# Nanobody mutations at the surface of an MPN domain-containing protein

Target, an MPN domain-containing protein: MIALEEGHIDEIRQHGERDYPFECCGLMLGRFDGGRKNVVETYPISNAREEAAKRNRFLIRPEELMRGEKRAREQGLDVVGFYHSHPDDRAVPSQYDLEHAWPTYSYIVIAVEKGHAADLRSWQMESDRSRFNEEEITGGLLTPERNNHASHHHHTHAFATVRRRRI

Starting nanobody: QVQLQESGGGLVEAGGSLRLSCLGSGLTGGNYIMGWFRQAPGKEREFVASIMSFFGGTNYADSVKGRFTISRDNAKNTVYLQMSSLKPEDTAVYYCAGTEILRPPVWGQGTQVTVSS

This is the structural model for those sequences.
Amino acid sequence: MIALEEGHIDEIRQHGERDYPFECCGLMLGRFDGGRKNVVETYPISNAREEAAKRNRFLIRPEELMRGEKRAREQGLDVVGFYHSHPDDRAVPSQYDLEHAWPTYSYIVIAVEKGHAADLRSWQMESDRSRFNEEEITGGLLTPERNNHASHHHHTHAFATVRRRRI
Amino acid sequence: QVQLQESGGGLVEAGGSLRLSCLGSGLTGGNYIMGWFRQAPGKEREFVASIMSFFGGTNYADSVKGRFTISRDNAKNTVYLQMSSLKPEDTAVYYCAGTEILRPPVWGQGTQVTVSS
Repeated sequence: MIALEEGHIDEIRQHGERDYPFECCGLMLGRFDGGRKNVVETYPISNAREEAAKRNRFLIRPEELMRGEKRAREQGLDVVGFYHSHPDDRAVPSQYDLEHAWPTYSYIVIAVEKGHAADLRSWQMESDRSRFNEEEITGGLLTPERNNHASHHHHTHAFATVRRRRI
Repeated sequence: QVQLQESGGGLVEAGGSLRLSCLGSGLTGGNYIMGWFRQAPGKEREFVASIMSFFGGTNYADSVKGRFTISRDNAKNTVYLQMSSLKPEDTAVYYCAGTEILRPPVWGQGTQVTVSS
């Protein structure tokens, strides 16, 4: 389970839209709390344009990971996961994602359909690395008993966000 | 060419300790995540612990948390798993694994750990 504030979701969505039609990527910095991850900060990483031109690959270079880890350490945080976008494809990990993932980290995939952020899902690798399972996204560290919900909108982006808030 | 070699397995009584080592050759400047998996007879392989490459962020399976410590010596290209308070259910073949960017994980051959009751 990963705790992700609405502002973090919005940052990831905006990054995916800005980089469309290429994959965006970045880190999630936060704290592990047992099997849970509490995200404090998103850390966007620029894809090299040549790698991003492939449309279905993201790449985190060693120096970019090092900078992100350093940022996390300076803030008393850990790297708890990664995010990337799927331009014109579903918010589901690819075979490539499966081959490069590790258990424990969260892998957020956001679909960006015709330049507009759509479905956003979180995934966690099985302990045997055989497959991803969808991971529940919650709205923050202290989940309030919110009877009020975010606006009811017809856009798919609102659907993903509202579900995490109301039930 | 990346190669991983585990050592340090053996037979130990419950409550005892072992230290596993994983020597990586060919892992220069590019290691991002290294760690340990284990497989008991008749069970699926499971994650044990991992360590991120530059500043040593660590993760543990719940079943070993507080008992096992992963550490890294970059000068020796070696990852360690210090196992304490061992239980019979820790009996397994322990595999070292490492992932470089743009490559599938590389696996070691495994080292047997047997915890007697």

Residues are numbered sequentially along each chain, without an antibody numbering scheme. All structures are computed, and every statement about binding is inferred from them rather than measured.

The site includes a target helix bearing P62, L65, M66, E69 and K70, a loop bearing W102 to Y105, and a second loop bearing S127 to R129. The nanobody's CDR2 lies along the helix, its framework residues F37 and F47 cover target W102 and P103, and CDR3 reaches target I60, H100 and R129.

(1) The first candidate carries M52→R in CDR2, where the methionine packs against target E69, V79 and Y105. Owing to this mutation, the complex is predicted to weaken, and the starting sequence remains the working design. No reliable pose emerges, so contacts cannot explain why arginine fares worse in this background.

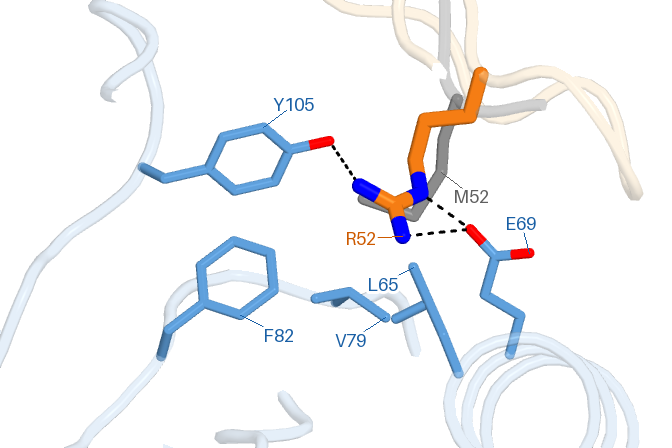
M52→R near target E69, V79 and Y105, with the old side chain gray, the new one orange and target residues blue. Each close-up shows one of several predicted models, with close polar atoms joined by dashes; a bond that most other predictions lack is treated as absent in the text.

(2) M52→V shortens the same side chain, while T99→K replaces a CDR3 threonine that hydrogen-bonds to and packs against target W102. With this pair, predicted binding suffers greatly, and both are dropped. The pose is again uncertain. Valine may lack reach, or lysine may sit poorly against the tryptophan, but the two effects cannot be separated.

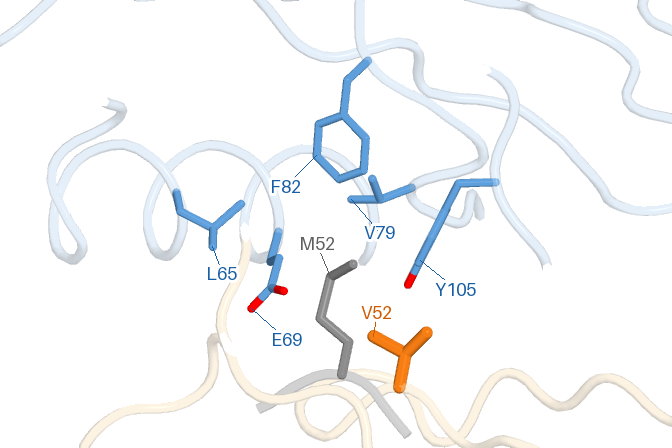
M52→V near target L65, E69, V79, F82 and Y105.

(3) P105→L replaces a CDR3 proline that rests on target R129. It would seem that this leaves predicted affinity higher, and the candidate becomes the working design. Leucine keeps that contact and extends to target H100 and W102, suggesting that a longer nonpolar side chain covers these rings better. Binder F55 also gains target M66, while binder T99 stops packing on target W102.

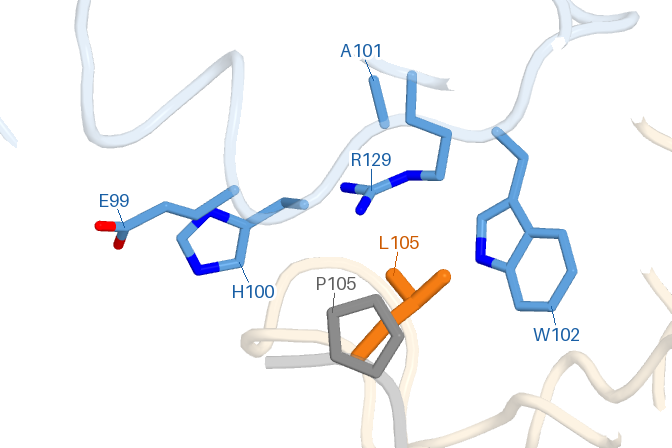
P105→L near target H100, W102 and R129.

(4) F55→V replaces a CDR2 ring that lies across target M66, E69 and R73, with a backbone hydrogen bond to R73. It comes with A97→P, at the start of CDR3, where alanine only grazes target W102. Judged against the working design, the pair confers much diminished predicted binding and is rejected. Valine touches only target E69, proline remains peripheral, and binder N31, L105 and W107 lose packing. Reduced helix coverage or a backbone strained by proline could be responsible.

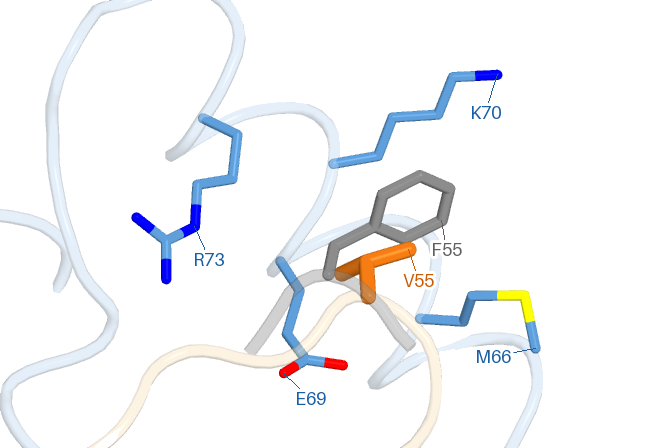
F55→V near target M66, E69, K70 and R73.

(5) Two CDR2 residues change: S53→H, where serine hydrogen-bonds to target E69, and N59→F, where asparagine packs on target F32 and T104 and hydrogen-bonds to the latter. This variant is expected to bind more weakly than the working design and is set aside. Histidine scarcely reaches E69, and phenylalanine adds packing on target Y105 but has no polar group. The added packing probably fails to repay the lost hydrogen bonds, though neither mutation is tested alone.

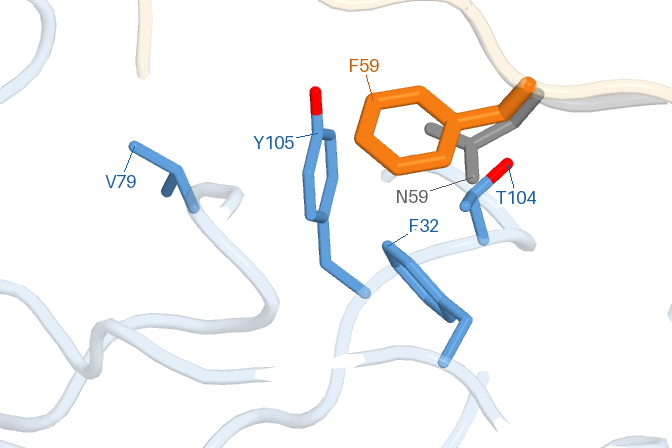
N59→F near target F32, V79, T104 and Y105.

(6) G56→L replaces a CDR2 glycine whose backbone hydrogen-bonds to target R73. Owing to this mutation, the modelled complex weakens, and glycine is retained. Leucine makes no lasting contact with the target. The loop may need a backbone shape here that glycine adopts more easily.

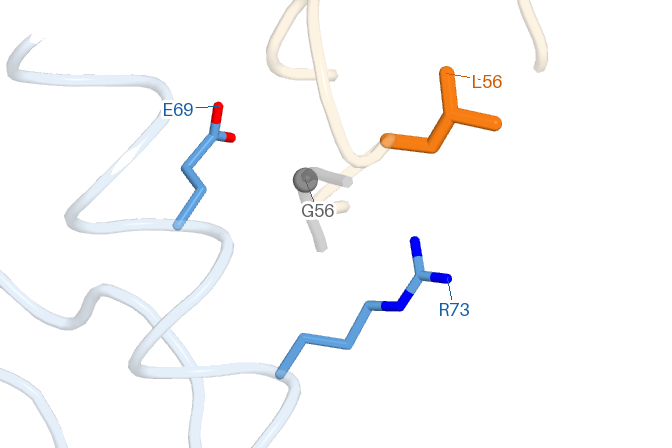
G56→L near target E69 and R73.

(7) S50→D replaces a CDR2 serine packed against target W102, and R103→G removes a CDR3 side chain that only skims target L59, E99 and H100. With these mutations, predicted binding suffers severely, and neither is kept. The nanobody adopts a different pose, with its D50 on target P62 and salt-bridged to target R61, and its G103 making only faint contacts. A charge beside the tryptophan may disfavor the original pose, although glycine could also loosen CDR3.

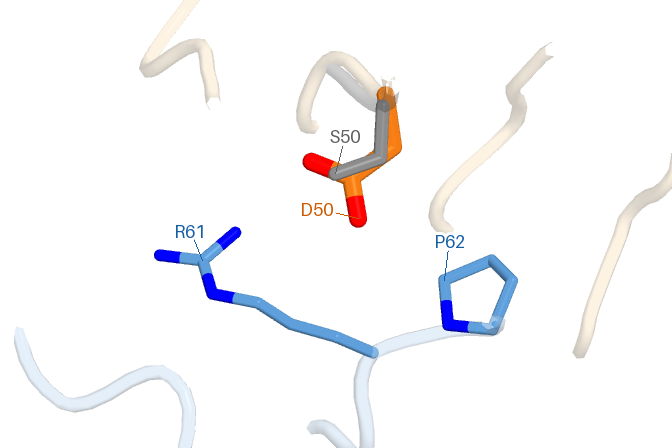
S50→D near target R61 and P62, with the old binder laid onto the new pose.

(8) N31→E changes a CDR1 asparagine that packs on target P62. It would seem that this leaves computed affinity higher, and the mutation joins the working design. Glutamate has no persistent target contact, so direct interactions do not explain the gain. Elsewhere, binder Y32 packs on target L65 and binder T99 on target W102, while binder F55 leaves target M66, which may reflect a small resettling of the loops.

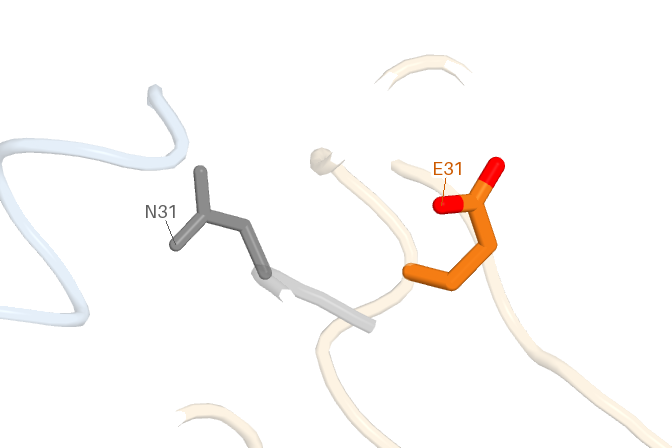
N31→E, with the old binder laid onto the new pose and no target residue close enough to draw.

(9) In CDR3, G98→F replaces a glycine in marginal contact with target W102, and I101→M replaces an isoleucine packed along target L59, I60, R61 and P62. Judged against the working design, the pair confers sharply diminished predicted binding and is discarded. No dependable pose is obtained. A ring in place of glycine might crowd the loop's base, but the methionine cannot be excluded as the cause.

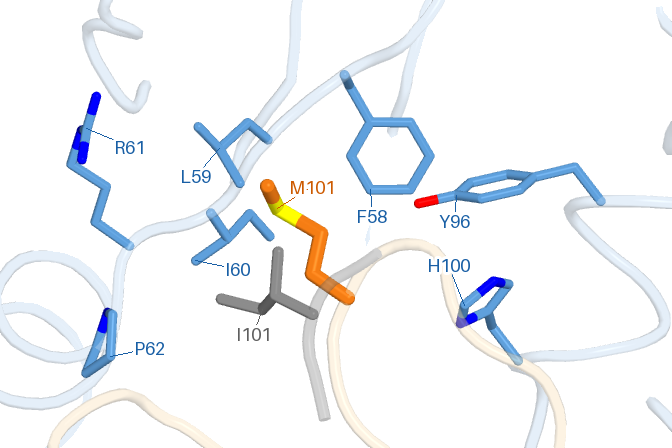
I101→M near target F58 to P62, Y96 and H100, with the variant laid onto the earlier design's pose.

(10) S50→L enlarges the serine against target W102, and P104→D replaces a CDR3 proline resting on target E99. This variant is expected to bind far more weakly than the working design and is not carried forward. Leucine touches target W102 and Y105, but binder F47 loses its packing on that tryptophan, binder N59 its hydrogen bond to that tyrosine, and binder W107 its contact with target R129. Aspartate lands near the like-charged E99. Crowding and repulsion are both plausible causes.

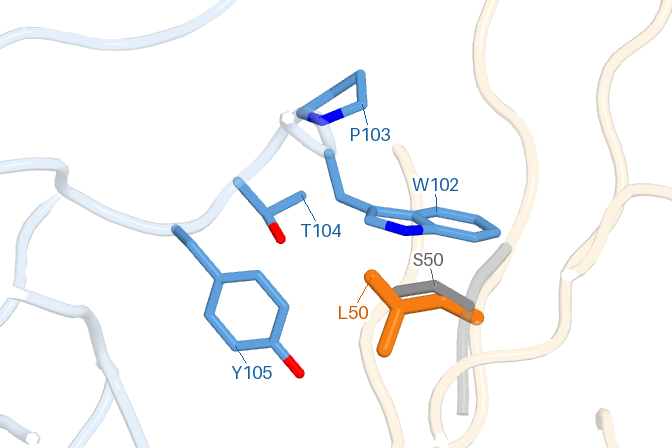
S50→L near target W102, P103, T104 and Y105.

(11) M52→R is now paired with R103→S. The methionine packs on target E69, V79, F82 and Y105, and binder R103 makes a backbone hydrogen bond to target H100. Owing to these mutations, the complex is predicted to strengthen, and both enter the working design. R52 keeps most of the packing, forms salt bridges with target E69 and D78, and hydrogen-bonds to target Y105, while S103 makes only slight contacts. Binder Y32 gains a hydrogen bond to E69 as binder F54 and F55 lose their backbone bonds to it, and binder T99 loses its bond to target W102. Arginine suits this acidic patch chemically, but given candidate 1, any benefit probably depends on R103→S or on the mutations adopted since.

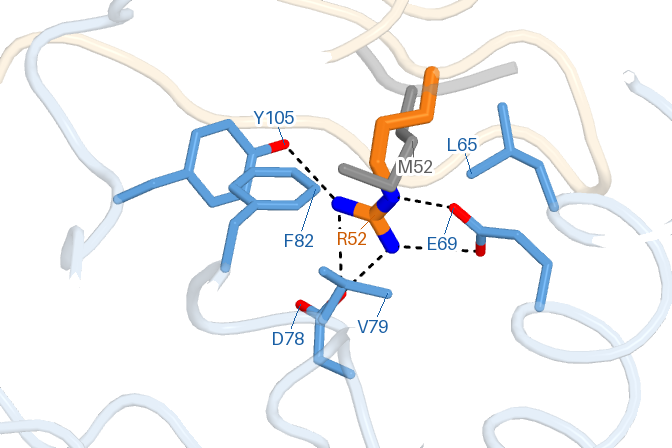
M52→R near target E69, D78, V79 and Y105.

(12) L102→F replaces a CDR3 leucine that packs on target F58 and H100 and makes a backbone hydrogen bond to target Y96. On the matter of this mutation, predicted binding improves, and it is adopted. Phenylalanine keeps the packing and also reaches target C25, although the hydrogen bond is absent from this model. The larger, flat ring probably fills this aromatic-lined recess more completely.

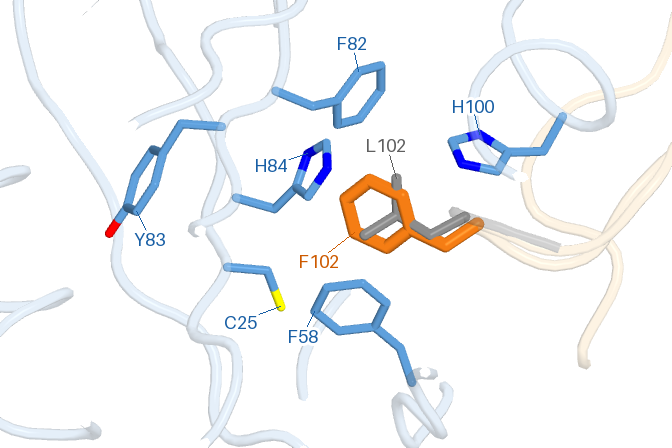
L102→F near target C25, F58, F82 and H100.

(13) M34→W changes a CDR1 methionine that hardly meets target W102. It would seem that this leaves predicted affinity about where it was, so the working design is unchanged. Tryptophan is equally remote from the target, and binder F47 and R52 lose packing on target W102 and Y105, respectively. This side chain probably points into the nanobody, where bulk adds no interface.

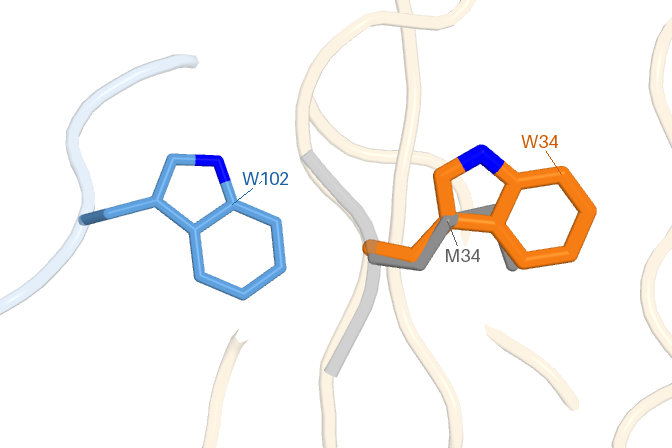
M34→W near target W102.

(14) F55→W enlarges the CDR2 ring lying on target E69, K70 and R73. Judged against the working design, it confers essentially no change in predicted binding, and phenylalanine stays. Tryptophan keeps R73 and picks up target M66 in place of E69 and K70, apparently exchanging one patch of the helix for a comparable one.

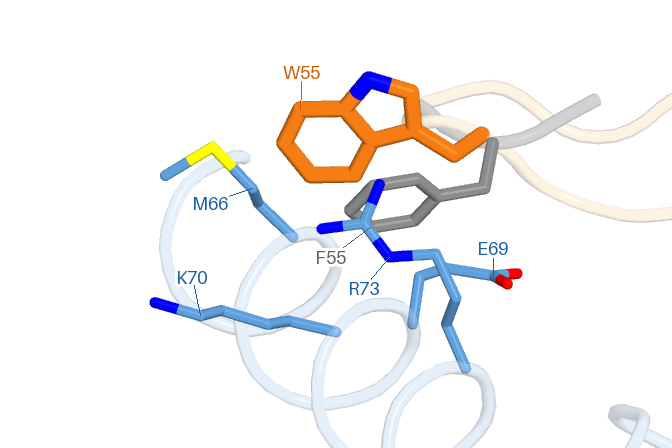
F55→W near target M66, E69, K70 and R73.

(15) In CDR3, T99→N replaces a threonine that now lacks any stable target contact, and I101→L replaces an isoleucine packed on target I60, L65 and F82. This variant is expected to bind more strongly and becomes the working design. Asparagine hydrogen-bonds to target W102 and the backbone of target H100, while leucine keeps the same partners as isoleucine. The new hydrogen bonds are a likely explanation, although a better-fitting leucine may contribute.

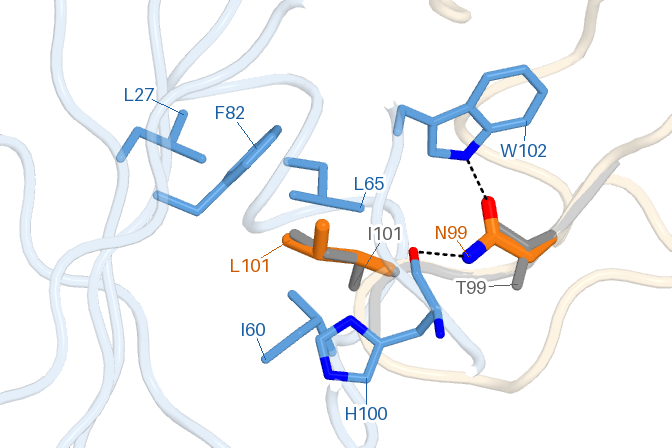
I101→L and T99→N near target I60, L65, F82, H100 and W102.

Candidate 15 is the best design overall, combining N31→E, M52→R, T99→N, I101→L, L102→F, R103→S and P105→L. Its interface is modelled with confidence, and its predicted binding is far better than that of the starting nanobody.

Final sequence: QVQLQESGGGLVEAGGSLRLSCLGSGLTGGEYIMGWFRQAPGKEREFVASIRSFFGGTNYADSVKGRFTISRDNAKNTVYLQMSSLKPEDTAVYYCAGNELFSPLVWGQGTQVTVSS

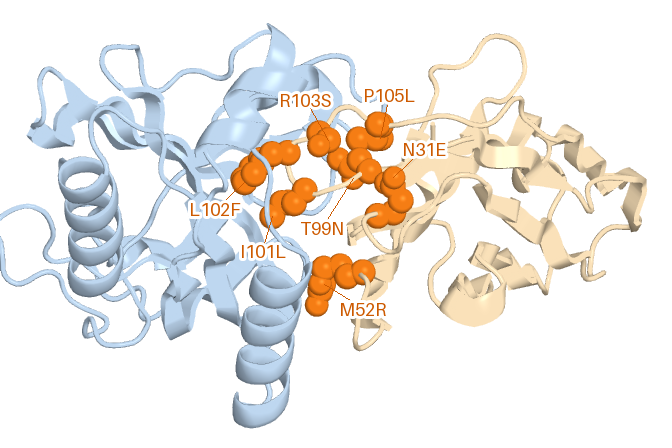
The whole final complex, with the target pale blue, the binder pale orange and side chains that differ from the start as orange spheres.

For this target, the predictions favor a binder that surrounds target W102 with nonpolar side chains (binder I33, F37, F47 and L105) and offers it a neutral hydrogen-bonding partner at binder position 99. CDR3 does best with an aromatic ring at 102, against target C25, F58 and H100, and a branched aliphatic residue at 101, against target I60, L65 and F82. Along the target helix, the favored design places aromatic rings at binder positions 32, 54 and 55. Arginine at 52 pairs with target E69 and D78, but is favored only in the company of other mutations.

The predictions argue against replacing binder G56 with leucine. More tentatively, since these changes came in pairs, they disfavor charge or bulk at binder position 50, an acid at 104 beside target E99, lysine at 99, valine at 52 or 55, proline at 97, a ring at 98, and loss of the small polar residues at 53 and 59. Tryptophan at 34 or 55 brings no predicted gain.